Target, a nucleotidyltransferase family protein from Megasphaera: MGIIMTVYSIYEEPVQRVKDVVLQHFKERDVRVYLFGSWARGEQKMSSDIDIAIDSRDDISYEITLLRERLEESTIPRHVDVVDMHHAGAALCRRIREEGVLWKE

Starting design, an 81-residue minibinder: NVPMMSKEKLSRALTVLARRVKRSGNPQLAREFRELAAQAWEARRNGDAERVSAVMHIIGEKVRLGRKAKHRRDRALGLAQ

Computed backbone of the complex, before any changes:
Amino acid sequence: MGIIMTVYSIYEEPVQRVKDVVLQHFKERDVRVYLFGSWARGEQKMSSDIDIAIDSRDDISYEITLLRERLEESTIPRHVDVVDMHHAGAALCRRIREEGVLWKE
Amino acid sequence: NVPMMSKEKLSRALTVLARRVKRSGNPQLAREFRELAAQAWEARRNGDAERVSAVMHIIGEKVRLGRKAKHRRDRALGLAQ
């Protein structure tokens, strides 16, 4: 039997797992989801936080509370920071919209 | 136009946040959480949906920022990889 080395990119596999969780959580909601920060800029280190932003017209604080717990209970080996753009400052929202990678609209 | 959070949703959200606060091991955050949770219930009892929303946002941000600061500190000290 040969050994097949299935190598996930150390930099990409955790990000894909986060994407799957977040998009499933919001699949029936009209929200935009962005990846931002070092992962979006390609400046990440192995231990870099994964920064996610949720853009909703409505107050979805409840759904974000549940998402944050779901991510904490997951086996994803990275810290995930979830920003609620409904309540975030204008400068951060602008940066996210300009630099973020749109995962869902 | 802020809808009132139901008793069931408020209880569930606060239970979730309590677990996150407990995992933080931060006594100041735990004291602040208890005070803010009481304010959320009082606001709901008074029919103040905007106040419930504001208090729940404050709690969520305190927990999020506290965890972010701890993680950054642990990385800087070489305690997390």
């Amino acid at each position: 039997m040969g050994i097949i080395m299935t190598v996930y990119s150390i930099y990409e596999e955790p990000v894909q797992r986060v994407k799957d969780v977040v998009l499933q959580h919001f699949k029936e909601r009209d929200v935009r989801v962005y990846l931002f920060g070092s992962w979006a800029r390609g400046e990440q280190k192995m231990s870099s936080d994964i920064d996610i932003a949720i853009d909703s017209r409505d107050d979805i604080s409840y759904e974000i509370t549940l998402l944050r717990e779901r991510l904490e209970e997951s086996t994803i080996p990275r810290h995930v920071d979830v920003v609620d753009m409904h309540h975030a400052g204008a400068a951060l929202c602008r940066r996210i919209r300009e630099e973020g990678v749109l995962w869902k609209e | 136009n802020v809808p009132m959070m139901s008793k069931e949703k408020l209880s569930r959200a606060l239970t979730v946040l309590a677990r996150r606060v407990k995992r933080s091991g931060n006594p100041q955050l735990a004291r602040e959480f208890r005070e803010l949770a009481a304010q959320a219930w009082e606001a709901r009892r008074n029919g103040d949906a905007e106040r419930v929303s504001a208090v729940m946002h404050i709690i969520g941000e305190k927990v999020r920022l506290g965890r972010k600061a701890k993680h950054r500190r642990d990385r800087a000290l070489g305690l997390a990889q």

The site comprised a helical stretch of the target, bearing Y62, T65, L66, R68, E69, E72 and E73, and neighboring strand and loop residues, including D49, D59, H79, D81 and H87. Binder helix 1 lay against the helical stretch, while helix 3 reached across to the strand and loops. Each trial modified the running best, initially the starting design. All structures were modeled, and all effects on binding are computed estimates that were not tested experimentally.

Trial 1 made R12Y in helix 1, where the arginine had rested against target L66. The substitution made for a far worse predicted binder. The variant could not be placed reliably on the target, so its contacts offered no explanation, although a rigid ring may have fitted poorly here.

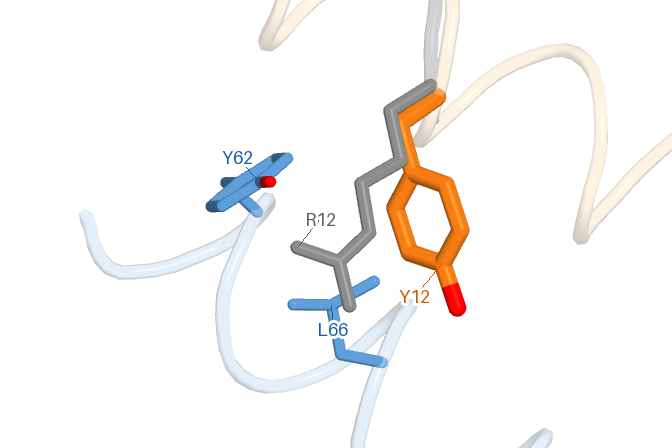
R12Y overlaid on the earlier pose, with the old side chain in gray, the new one in orange, and target Y62 and L66 in blue. Only one of the repeated predictions is pictured each time, with dashes for its possible hydrogen bonds; the text follows the consensus of the predictions, so the two can differ.

Trial 2 combined R64K and R75W in helix 3. Binder R64 had lain against the like-charged target R68 and formed a salt bridge with target D81, while R75 had paired with target D49. Together the substitutions sharply lowered predicted affinity. No dependable binding mode emerged, and the loss could not be assigned to either change.

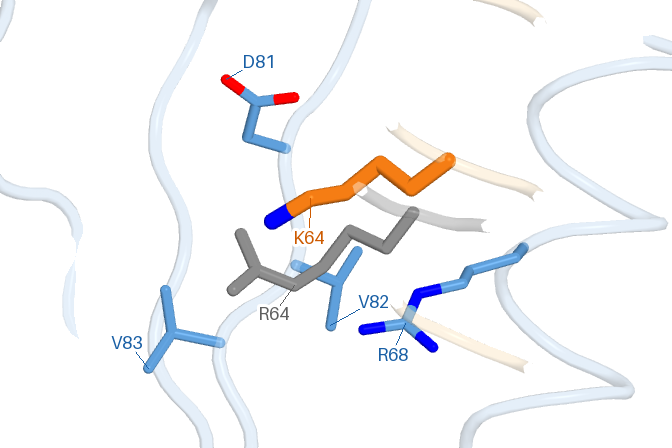
R64K with target R68, D81, V82 and V83.

Trial 3 changed the same arginine beside target R68 and D81, this time alone, as R64V. In the running best, it shifted modeled binding very unfavorably. The complex was too uncertain to interpret, but valine is short and uncharged and could not have kept the salt bridge.

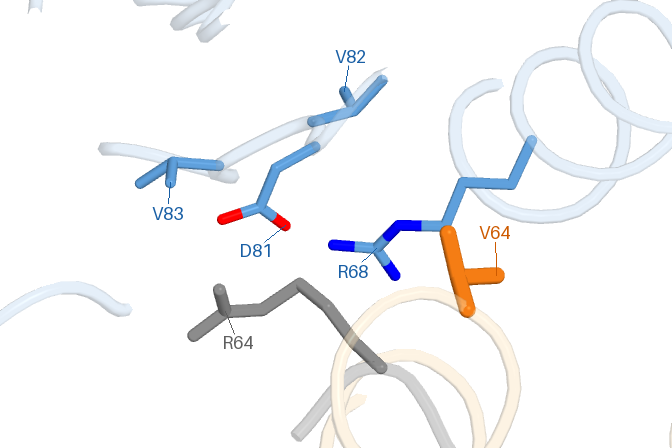
R64V overlaid on the earlier pose, with target R68, D81, V82 and V83.

Trial 4 introduced R12I at the position that had touched target L66. The result was an essentially unchanged predicted binder, and the substitution was not kept. I12 settled against target Y62, while binder R23 traded its salt bridges with target E69 and E72 for one with E73. A close approach of like charges, binder R20 and target R68, also disappeared. These gains and losses may have canceled.

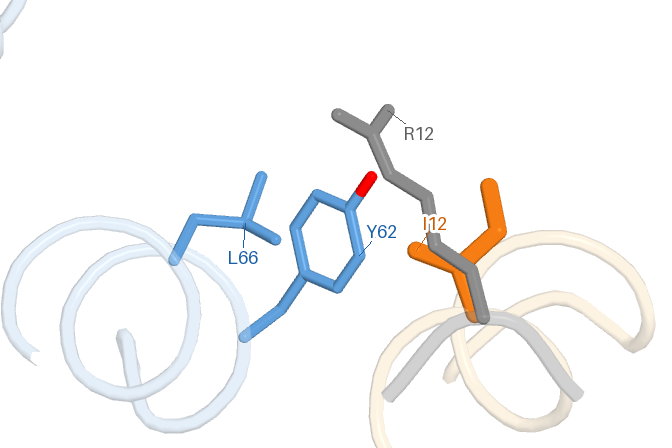
R12I with target Y62 and L66.

Trial 5 paired M5R, at a loop residue that had grazed target Y62, with K9R, at a helix 1 residue that had leaned on the same ring. Predicted affinity fell steeply. The variant had no well-defined placement, and the two effects could not be separated.

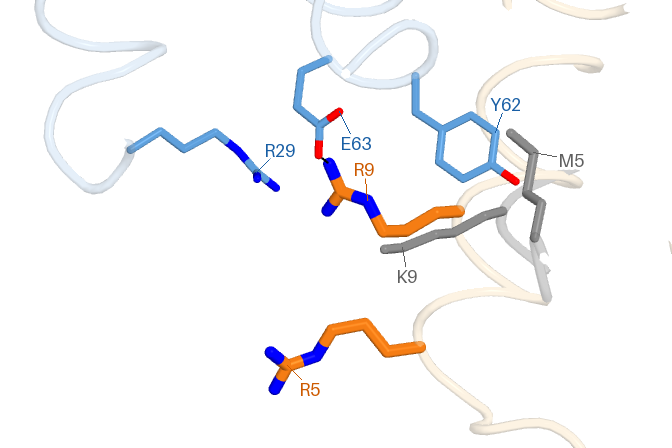
M5R and K9R with target R29, Y62 and E63.

Trial 6 made H57Q in helix 3, where the histidine had packed against target H87. This moved computed binding strongly in the unfavorable direction. No trustworthy contacts were obtained. Glutamine retains hydrogen-bonding groups but lacks a ring, so flat, aromatic packing may have mattered here.

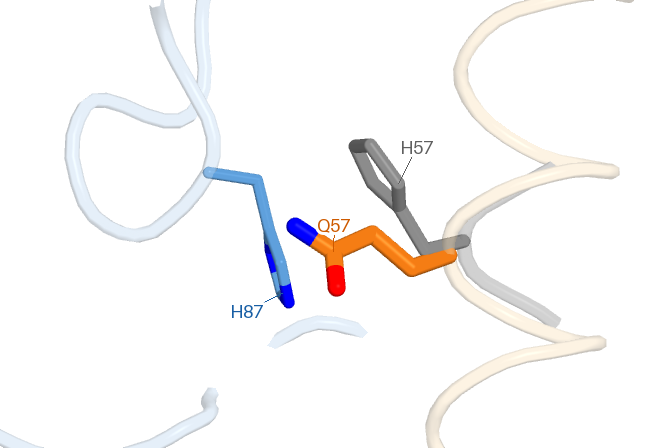
H57Q overlaid on the earlier pose, with target H87.

Trial 7 placed G60Y in helix 3, at a glycine in marginal contact with target R68. It produced a much poorer predicted binder, with no settled position on the target. Glycine has no side chain, and a tyrosine probably demanded more room than the interface allowed.

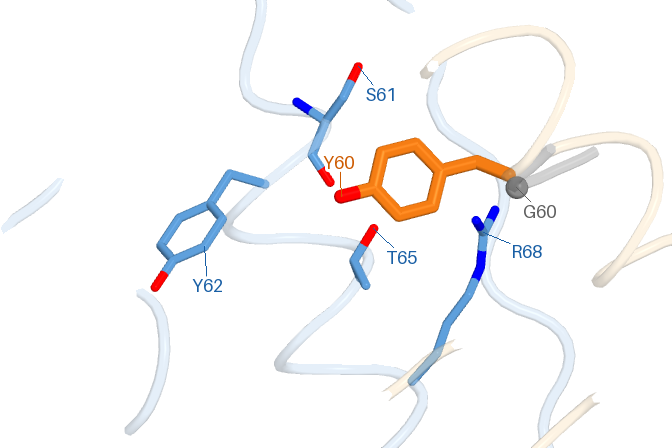
G60Y overlaid on the earlier pose, with target S61, Y62, T65 and R68.

Trial 8 combined R19L and R75H, replacing arginines that had formed salt bridges with target E69 and D49, respectively. The pair greatly reduced expected affinity and left the binding mode unresolved. Reduced positive charge opposite an acidic surface was a plausible cause, but neither substitution was tested alone.

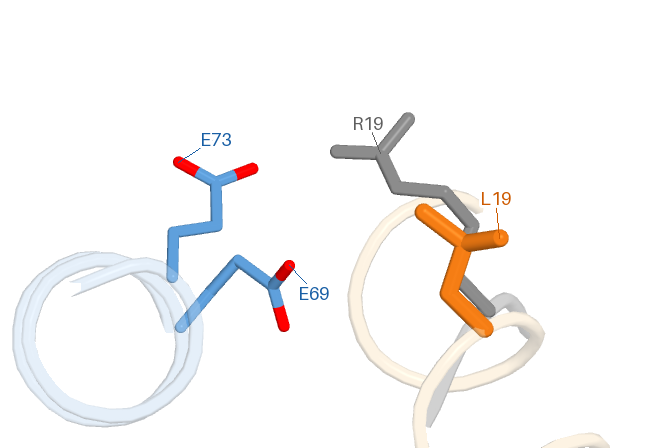
R19L with target E69 and E73.

Trial 9 made K9M and V16H in helix 1. K9 had contacted target Y62, and V16 had sat against target T65 and E69. Placed in the running best, the pair shifted predicted binding far for the worse, and no reliable complex resulted. A larger, polar histidine may have crowded the valine's niche, though K9M could also have been responsible.

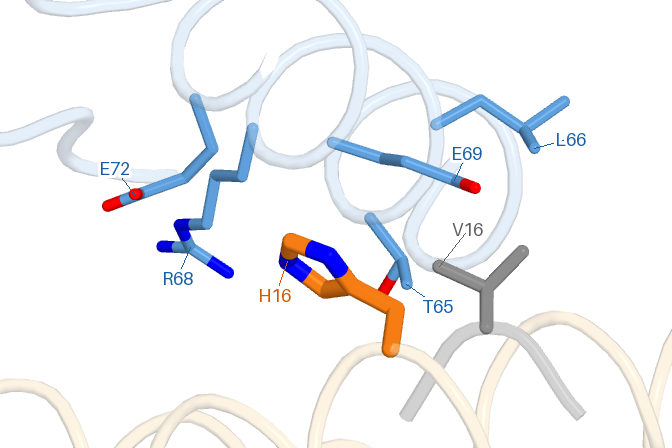
V16H with target T65, L66, R68, E69 and E72.

Trial 10 introduced K68Y in helix 3, where the lysine had paired with target D81. The variant was predicted to be a much weaker binder. Its placement was uncertain, but a bulky, neutral ring was probably a poor replacement for a flexible cation near the target's aspartates.

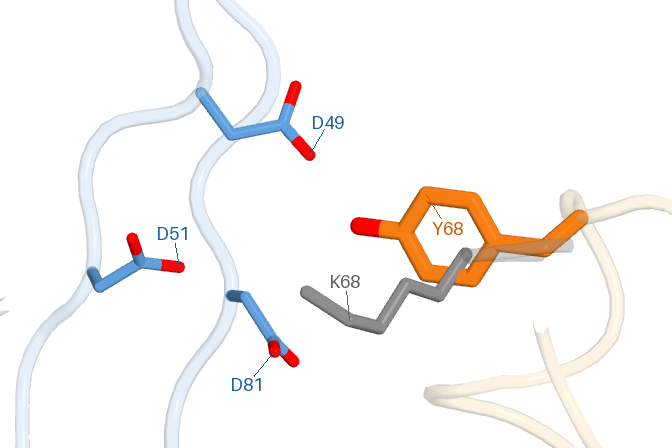
K68Y overlaid on the earlier pose, with target D49, D51 and D81.

Trial 11 combined R12I and R75L, whose arginines had touched target L66 and paired with target D49, respectively. The substitutions raised predicted affinity, and both entered the running best. I12 again lay against target Y62, whereas L75 made no persistent contact. Because R12I alone had changed little, the gain appeared to require R75L, either independently or in concert with I12. The salt bridge from position 75 was evidently dispensable, but the contacts did not explain why leucine helped.

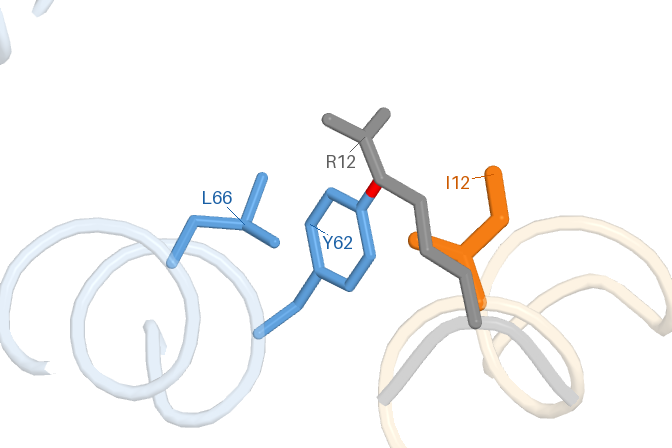
R12I with target Y62 and L66.

Trial 12 made R23K and K68E. In the running best, R23 had bridged to target E69 and touched E72, while K68 had bridged to target D81. Modeled binding shifted very unfavorably, leaving no credible arrangement of the two chains. Repulsion between the new glutamate and the target's aspartates would agree with the K68Y result, although a contribution from R23K could not be excluded.

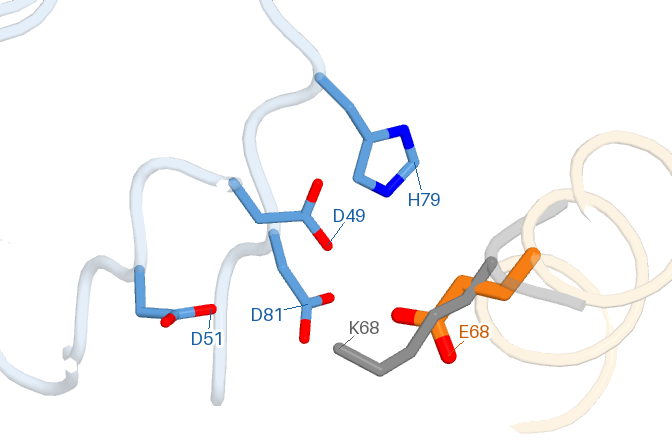
K68E overlaid on the earlier pose, with target D49, D51, H79 and D81.

Trial 13 introduced L17N in helix 1, where the leucine had packed against target T65. It made for about the same predicted binder and was not adopted. N17 only brushed T65, while binder R20 gained packing against target E72, which may have offset the reduced contact.

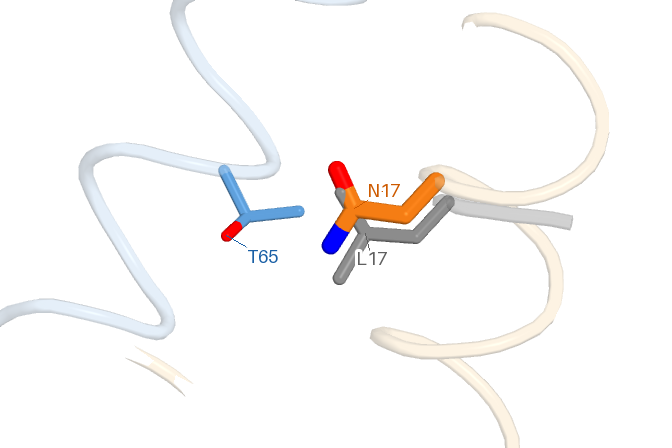
L17N with target T65.

Trial 14 made R67M in helix 3, at an arginine that had formed a salt bridge with target E72. The substitution increased computed affinity and was carried forward. M67 made only glancing contact with target E72 and H79. Binder E61 also lost its salt bridge to target R68, and binder H71 its hydrogen bond to target D49, so the contacts did not account for the gain. One possibility was that a neutral side chain eased repulsion among the binder's many basic residues.

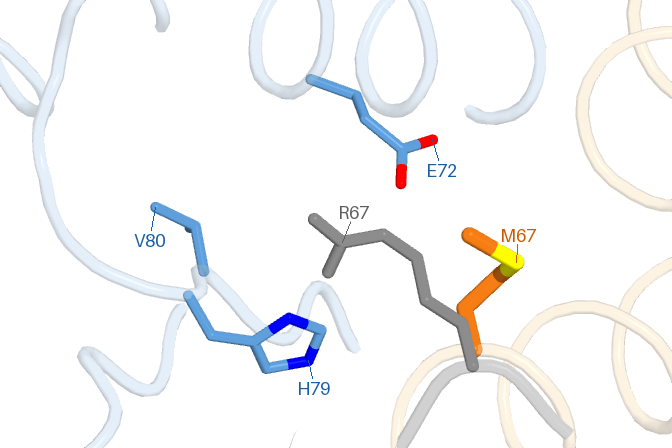
R67M with target E72, H79 and V80.

Trial 15 placed G60E at the glycine that had lightly contacted target R68. In the running best, it shifted predicted binding sharply for the worse and was discarded. This occurred even though E60 packed against target T65, hydrogen-bonded to it and formed a salt bridge with target R68, and binder R20 gained contact with target E72. Taken with G60Y, the result suggested a tight space where accommodating a large side chain cost more than new contacts returned.

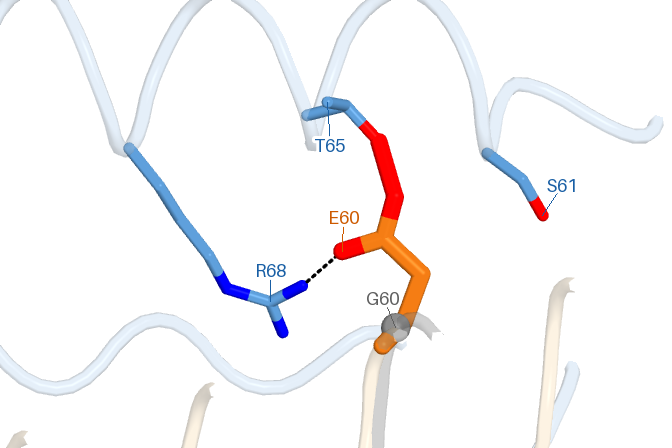
G60E with target S61, T65 and R68.

Trial 16 made L17N, again replacing the leucine against target T65, now in the design containing M67. The substitution made for a better predicted binder and was retained. As in trial 13, N17 scarcely reached T65 and binder R20 packed against target E72. This time, binder M67 also packed against E72, and binder K68 added a salt bridge with target D49. The benefit therefore seemed indirect and dependent on R67M, perhaps through a small adjustment in how the helices were seated.

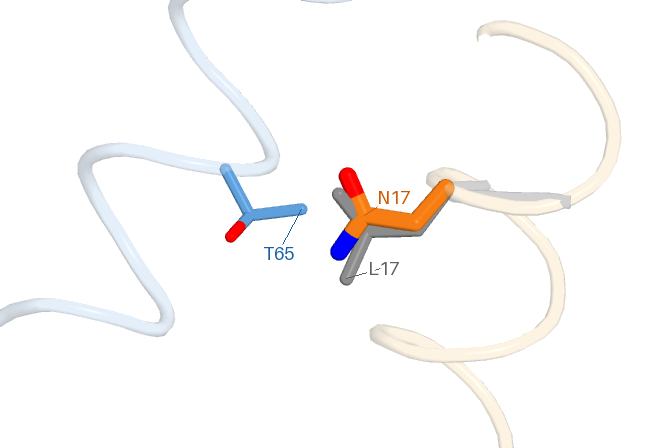
L17N with target T65.

The best design overall, from trial 16, carried R12I, L17N, R67M and R75L: NVPMMSKEKLSIALTVNARRVKRSGNPQLAREFRELAAQAWEARRNGDAERVSAVMHIIGEKVRLGMKAKHRRDLALGLAQ

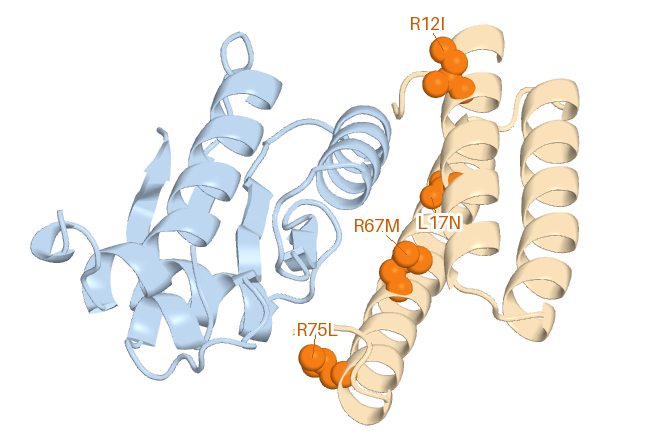
The final complex, with the target in pale blue, the binder in pale orange, and side chains that differ from the start as orange spheres.

This design was predicted to bind far better than the start, and its interface was modeled with confidence. On helix 1, the predictions favored aliphatic packing followed by long cations: K9 and I12 against target Y62, V16 against target T65 and E69, and R19, R20 and R23 facing the target's E69, E72 and E73. Support for several of these positions came only from contacts or paired substitutions.

On helix 3, single substitutions supported a histidine at 57 against target H87, a long cation at 64 reaching target D81, and a lysine at 68, which ultimately bridged target D49 and D81. Binder S53 hydrogen-bonded to target D59 and binder H71 packed against target H79, though neither was varied. Not every salt bridge was worth keeping: the predictions preferred neutral methionine at 67 and, alongside I12, leucine at 75, with asparagine at 17 favored only once M67 was present. They argued against tyrosine at 12, large side chains in place of G60, and loss of the ring at 57 or the positive charge at 64 or 68.